Target sequence (a DUF2769 domain-containing protein): MGSVEKSKENLSKCICMKCPSYSFACKMKAMPKNVMSMMKGDISKVEHMEGLFCSFGISKCITEEKGCICGDCKVYKENNLTNSYYCLVENGK

Starting minibinder sequence (93 residues): GKSKKLKKVLKKLKKFFKKHYDELKKVFKKQKKKKKKKGSDEEEEEIIKAMEEMIEAAAKDDDKKMMEVFNKLFKKNPDKAEDVIEFFLKMLN

Computed backbone of the complex, before any changes:
Amino acid sequence: MGSVEKSKENLSKCICMKCPSYSFACKMKAMPKNVMSMMKGDISKVEHMEGLFCSFGISKCITEEKGCICGDCKVYKENNLTNSYYCLVENGK
Amino acid sequence: GKSKKLKKVLKKLKKFFKKHYDELKKVFKKQKKKKKKKGSDEEEEEIIKAMEEMIEAAAKDDDKKMMEVFNKLFKKNPDKAEDVIEFFLKMLN
């Protein structure tokens, strides 16, 4: 799978920050590294971010299924994704 | 322009940091200790320090200090400030 591009456009469309499974604590812990990654310039070469999980892979912090809103995401729809919990399971479930 | 966007972000950041002061302090204190123990990524540590400085400045309603910390952080990467500003706005939404 690997169809979702690591791009500024997809990051801007992404709604992972609003997901009930993405806790406040996880968001804040991720902030320094996410900011550092955005400052490096070429997002397509970033190995991992704690966001846009359908592109960057499973979270290193999120551990519980507390609801999934992937189906409401433009990135999800535009890339014809069908699974849930891309933040928790490699390639979703 | 950019100055107008930055002032908007910093006002929202101030309200957010004041609202969540205790939890943010715990998260970043713990994260700073963990990063020092594992050795350092100097750029990530700089961002953690800047976030801590902004959290304390927000608690004191020190808008001048918040602006100074933000500008210092992007001194080396001024062309990335807009991308990071947009990221913060999404987080606070």
């Amino acid at each position: 799978m690997g169809s979702v591009e690591k791009s500024k456009e997809n990051l801007s469309k992404c709604i992972c920050m609003k997901c009930p499974s993405y806790s406040f604590a996880c968001k804040m812990k991720a902030m320094p590294k996410n900011v550092m990654s955005m400052m490096k310039g070429d997002i397509s070469k970033v190995e991992h971010m704690e966001g846009l999980f359908c592109s960057f892979g499973i979270s290193k912090c999120i551990t519980e299924e507390k609801g999934c809103i992937c189906g409401d995401c433009k990135v999800y729809k535009e890339n014809n994704l069908t699974n849930s919990y891309y933040c928790l399971v490699e390639n979703g479930k | 322009g950019k100055s107008k966007k930055l002032k908007k972000v910093l006002k929202k950041l101030k309200k957010f940091f004041k609202k969540h002061y205790d939890e943010l302090k715990k998260v970043f204190k713990k994260q700073k200790k963990k990063k020092k123990k594992k050795g350092s990524d100097e750029e990530e540590e700089e961002i953690i320090k800047a976030m801590e400085e902004m959290i304390e400045a927000a608690a004191k309603d020190d808008d001048k200090k918040m602006m100074e910390v933000f500008n210092k952080l992007f001194k080396k990467n001024p062309d990335k400030a807009e991308d990071v500003i947009e990221f913060f706005l999404k987080m606070l939404n």

The site on the target is mostly helical and rich in methionine. Its Met17, Phe24, Met28, Met31, Pro32, Val35, Met36, Met38 and Met39 offer nonpolar surface, while Lys8, Lys29, Lys33 and Lys40 add positive charge. The binder meets this site with four helices. Every structure described here, and every gain, loss or tie, is estimated by computation rather than measured. Each variant is made from the best design so far and compared with it.

What happens when V27Y and F74W enlarge side chains on binder helices 1 and 3? The variant is a far poorer predicted binder and is dropped. Binder Val27 lay against target Met28 and Lys29, and binder Phe74 against target Met39. The larger rings may not fit, but the new complex cannot be modelled reliably, and neither substitution can be blamed alone.

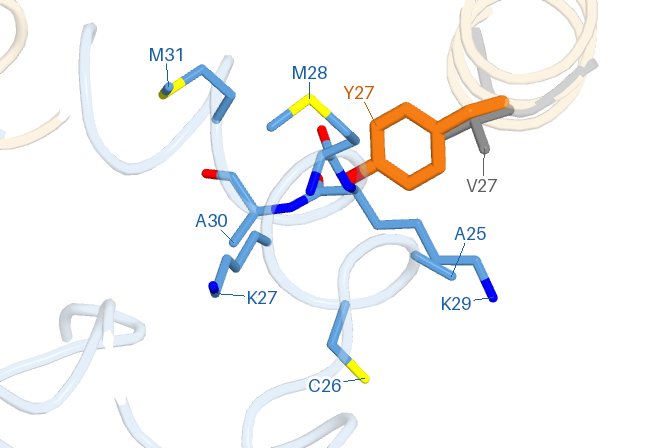
V27Y laid onto the earlier design's pose near target Met28 and Lys29, with the old side chain gray, the new one orange and target residues blue. Throughout, dashed lines are the polar contacts of just the one model drawn; a bond that most other predictions lack is treated as absent in the text.

How do D41H, E43W and I47V, in and just before helix 2, fare together? They make a poorer predicted binder. Binder His41 loses a marginal contact with target Met36, which the tryptophan still touches. Binder Val47 meets target Met36 and Met39 but gives up Pro32 and Val35. Farther away, helix 1 loses contacts with target Phe24 and Lys29, suggesting that the binder has shifted as a whole.

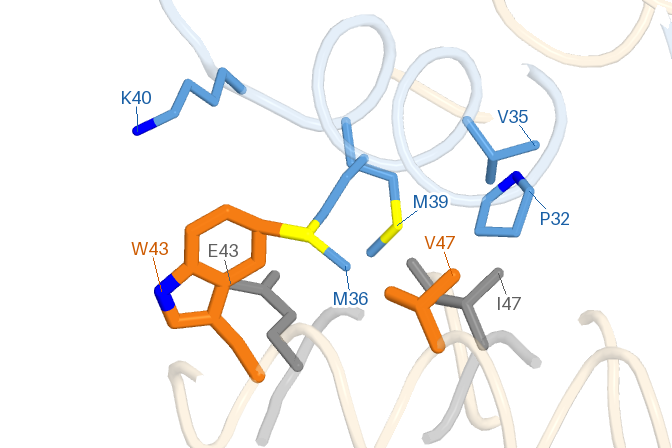
I47V and E43W beside target Pro32, Val35, Met36 and Met39.

What does V84W do on helix 4? The result is a poorer predicted binder. Binder Val84 rested on target Val35, whereas the tryptophan only grazes Met38, and binder Met51 loses target Pro32. The large ring probably cannot occupy the space that suits valine.

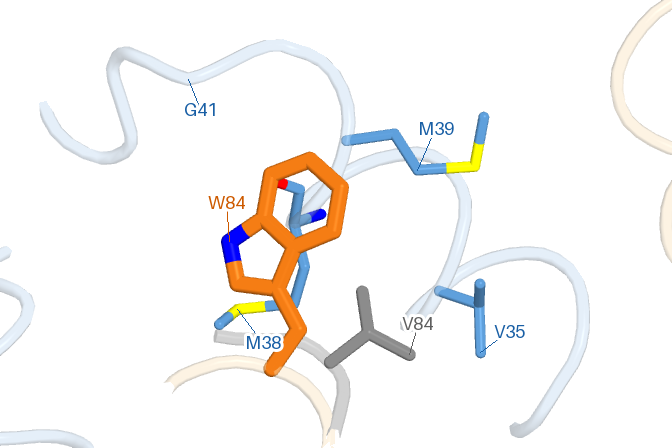
V84W near target Val35, Met38 and Met39.

Does M91V, farther along that helix, make a difference? Predicted binding is about the same, so methionine stays. The shorter valine keeps target Met31 but no longer reaches Met28, while binder Lys90 picks up target Ser12. Reaching Met28 from here appears dispensable.

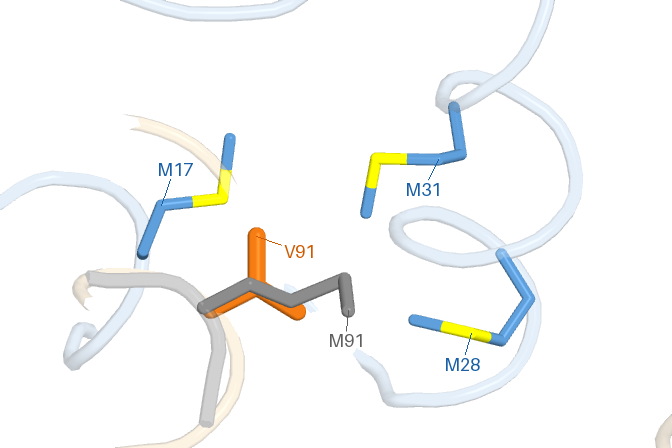
M91V with target Met17, Met28 and Met31.

What comes of Q31K on helix 1? The variant is a comparable predicted binder and is not kept. Like the glutamine, the lysine hydrogen-bonds to the backbone of target Lys29, though its packing moves from Lys29 to Pro32. Both side chains can donate a hydrogen bond, which may explain the tie.

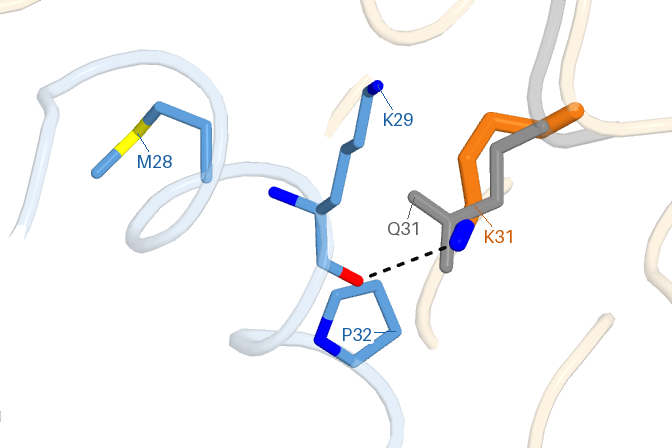
Q31K beside target Met28, Lys29 and Pro32.

What if E43Q, E44R and N77K make the binder more positive? It becomes a far poorer predicted binder. Binder Glu43 touched target Met36, Glu44 touched target Pro32, Lys33 and Met36, and Asn77 touched target Met39. No dependable bound arrangement emerges afterward. Repulsion from target Lys33 and Lys40 is a plausible cause, though the substitutions cannot be separated.

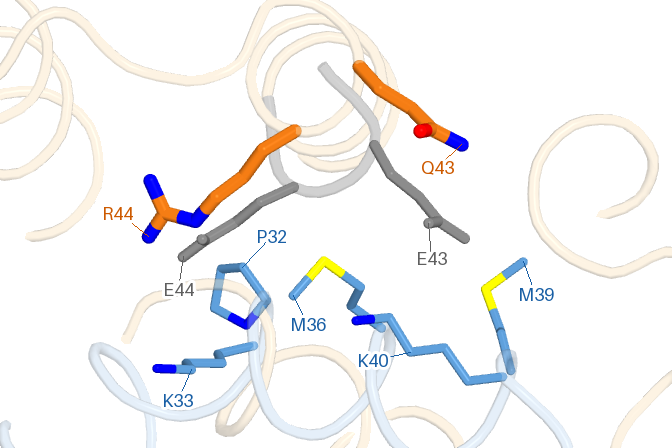
E44R and E43Q laid onto the earlier design's pose near target Lys33, Met36 and Lys40.

How does the design respond to F16V, M51I and K80M? It is neither a better nor a poorer predicted binder, and the starting design stands. Binder Val16 loses the phenylalanine's hold on target Phe24 and Met28. The isoleucine preserves contact with target Met31 and Pro32, and the new methionine with Met39. Binder Lys90 also loses its hydrogen bond to target Cys14. The contacts do not show what offsets these losses.

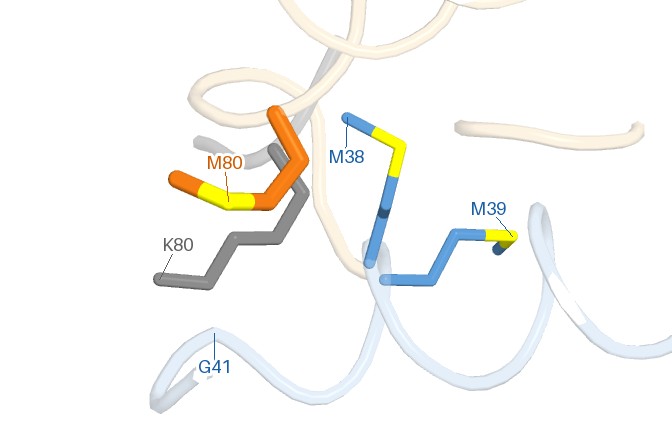
K80M near target Met38, Met39 and Gly41.

What follows from E43L, M51L and F74M on helices 2 and 3? This variant is a better predicted binder and becomes the best design so far. Binder Leu43 reaches target Met39 as well as Met36. The leucine at 51 keeps target Met31 and Pro32, and the methionine at 74 keeps Met39. Binder Ile47 and Leu73 also gain target Met39, and binder Phe28 gains target Met31, though some contacts elsewhere lapse. Fuller nonpolar cover around Met39 may help, but no single substitution earns the credit.

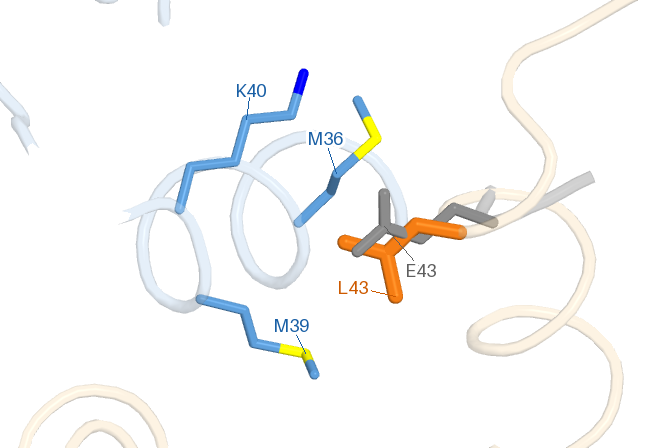
E43L with target Met36, Met39 and Lys40.

Where do F28D, E44K and L51S take this new design? They yield a far poorer predicted binder, with no trustworthy model of the complex. Binder Phe28 and Leu51 both covered target Met31 and Pro32, and binder Glu44 lay along target Lys33 and Met36. Small polar side chains probably leave that nonpolar patch unmatched, and the new lysine may repel Lys33.

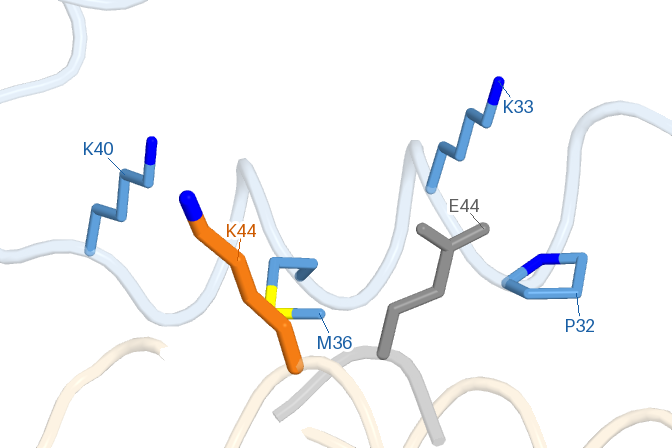
E44K near target Pro32, Lys33, Met36 and Lys40.

Does N77H matter, in the loop before helix 4? Predicted binding is essentially unchanged, and asparagine stays. Either side chain leans on target Met39, and binder Phe88 regains target Met31 without evident benefit.

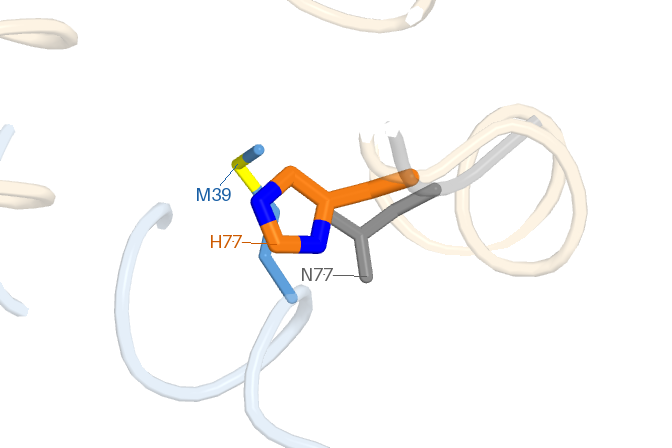
N77H beside target Met39.

What is the effect of E44I, K80Y and F87W? Together they give a poorer predicted binder. Binder Ile44 adds target Pro32, Tyr80 keeps target Met39 and Gly41 while removing a positive charge near Lys8, and Trp87 adds target Met38. These apparent gains do not explain the result. Losing the acid near target Lys33, or crowding by the tryptophan, might outweigh them.

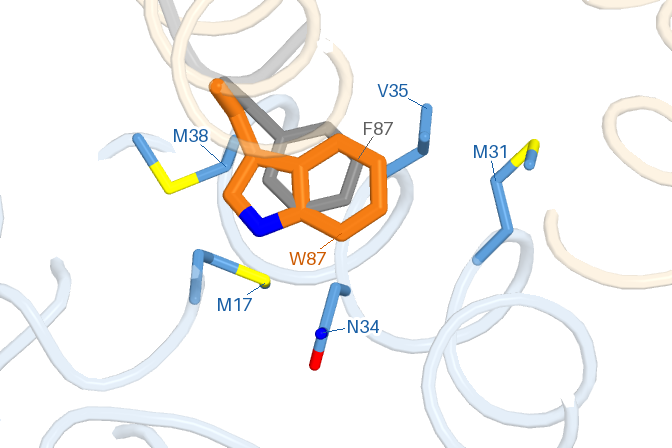
F87W among target Met17, Met31, Asn34, Val35 and Met38.

How do V27Q and D83M turn out? The variant is a far poorer predicted binder. Binder Met83 still touches target Lys8 and Met38 but cannot form the aspartate's salt bridge to Lys8. Binder Gln27 leaves target Met28 and Lys29 for Pro32, and binder Gln31 loses its hydrogen bond to the target backbone. Either substitution could be responsible, and a new salt bridge from binder Glu44 to target Lys40 does not compensate.

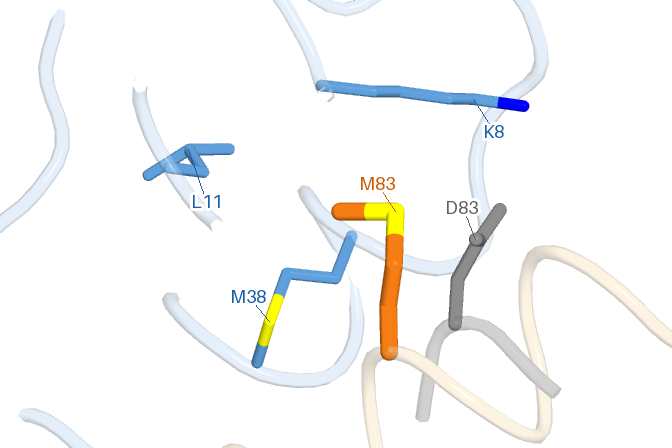
D83M with target Lys8, Leu11 and Met38.

What about E23D on helix 1? It gives a similar predicted binder and is not adopted. Binder Glu23 lay against target Phe24, which the shorter aspartate only brushes. The glutamate's contact with that ring seems to contribute little.

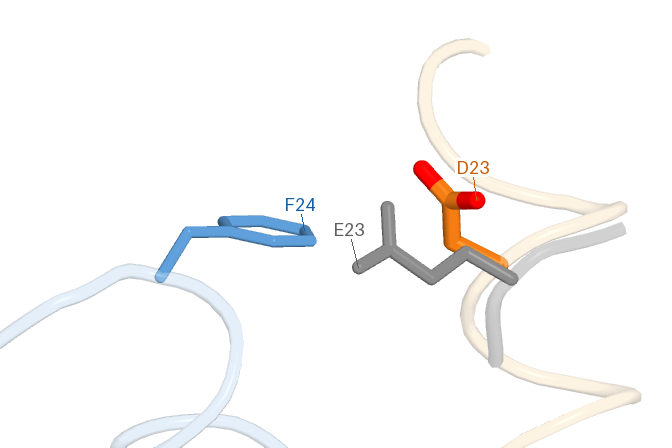
E23D beside target Phe24.

What do F16N, I47L and K80E do in combination? A poorer predicted binder results. Binder Glu80 turns a like-charge approach to target Lys8 into a salt bridge. However, binder Asn16 keeps target Phe24 without Met28, and binder Leu47 loses target Met39. Other helix 1 contacts rearrange too. Disturbed nonpolar packing may cost more than the charge pair returns.

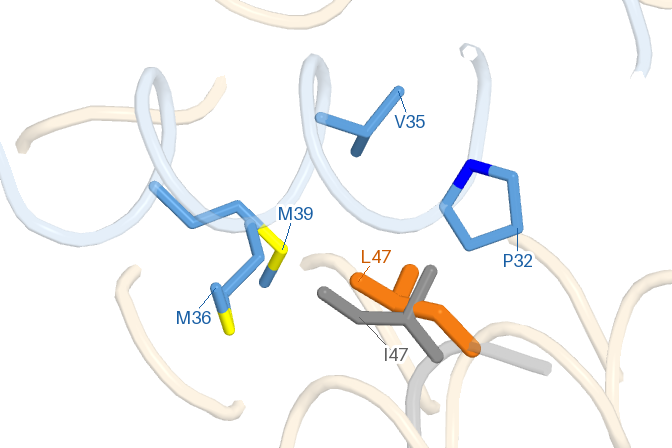
I47L near target Pro32, Val35, Met36 and Met39.

What happens with L43E and I47V on helix 2? The variant is a better predicted binder, and both substitutions are carried forward. The restored binder Glu43 touches target Met36 and takes over a salt bridge to target Lys40 from binder Asp41. Binder Val47 holds target Pro32, Val35 and Met36, although both positions release Met39. I47V earlier appeared in a poorer variant with D41H and E43W, so its value probably depends on its neighbours, or those partners caused that setback.

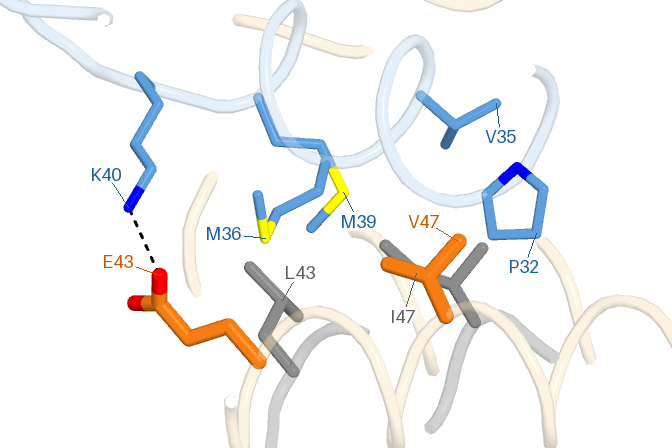
I47V and L43E with target Pro32, Val35, Met36 and Lys40.

How does F16H fare on its own? It produces a poorer predicted binder, so phenylalanine stays. Binder Phe16 spanned target Phe24 and Met28, whereas histidine finds no lasting contact. Binder Phe17 and Phe87 also lose target Met31, despite other gains on helix 4. A polar ring probably suits this patch badly. Valine lost the same direct contacts in a variant that tied, so polarity, or the accompanying substitutions there, may explain the difference.

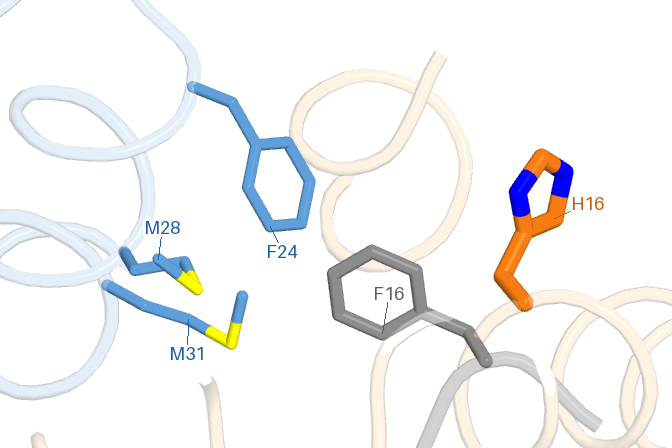
F16H near target Phe24, Met28 and Met31.

What does E23Y bring to helix 1? It makes a better predicted binder, now the best design so far. Where glutamate touched only target Phe24, tyrosine lies across Phe24, Ala25 and Met28. Binder Gln31 also gains target Pro32, and binder Met91 gains target Met28. The broad ring likely covers this nonpolar surface as neither glutamate nor aspartate can.

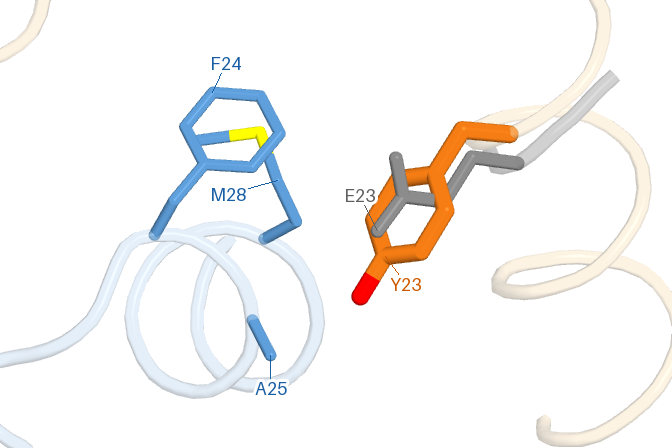
E23Y with target Phe24, Ala25 and Met28.

What changes with F28L on the same helix? Predicted binding holds about level, and phenylalanine is retained. Binder Leu28 keeps target Pro32 but loses Met31. A smaller nonpolar side chain seems sufficient, perhaps because other binder residues also cover Met31.

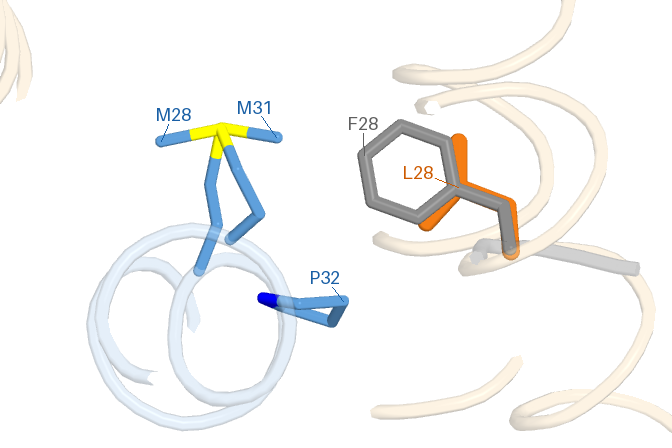
F28L beside target Met28, Met31 and Pro32.

The best design overall carries E23Y, I47V, M51L and F74M, and is a far better predicted binder than the starting design, with a confidently modelled interface.

Final sequence: GKSKKLKKVLKKLKKFFKKHYDYLKKVFKKQKKKKKKKGSDEEEEEVIKALEEMIEAAAKDDDKKMMEVFNKLMKKNPDKAEDVIEFFLKMLN

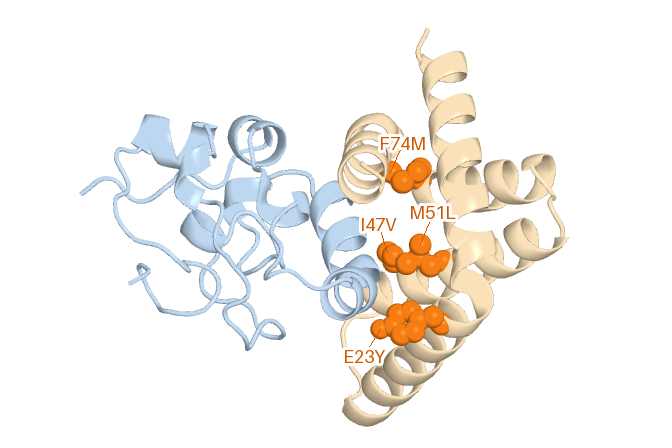
The whole final complex, with the target pale blue, the binder pale orange and side chains that differ from the start as orange spheres.

For this target, the predictions favor well-fitted nonpolar side chains over the methionine-rich surface. Aromatic residues at binder positions 16 and 23 cover target Phe24 and Met28, with Tyr23 the only gain traced to a single substitution. Phenylalanine or leucine at 28 and leucine at 51 suit the patch around target Pro32. Compact valines at 47 and 84 sit by target Val35, Met36 and Met38, binder Phe87 reaches target Met17 and Val35, and binder Leu73 and Met74 cover target Met39.

Around this core, the predictions favor acids near the target's lysines: binder Glu43 by Lys40, Glu44 by Lys33 and Asp83 by Lys8. Hydrogen-bond donors at binder positions 31 and 90 engage the target backbone. The predictions disfavor tryptophan at 84 and a polar residue at 16. On the less certain evidence of combined substitutions, they also disfavor positive charge at 44, small polar residues at 28 and 51, larger rings at 27 and 74, and giving up the salt bridge at 83.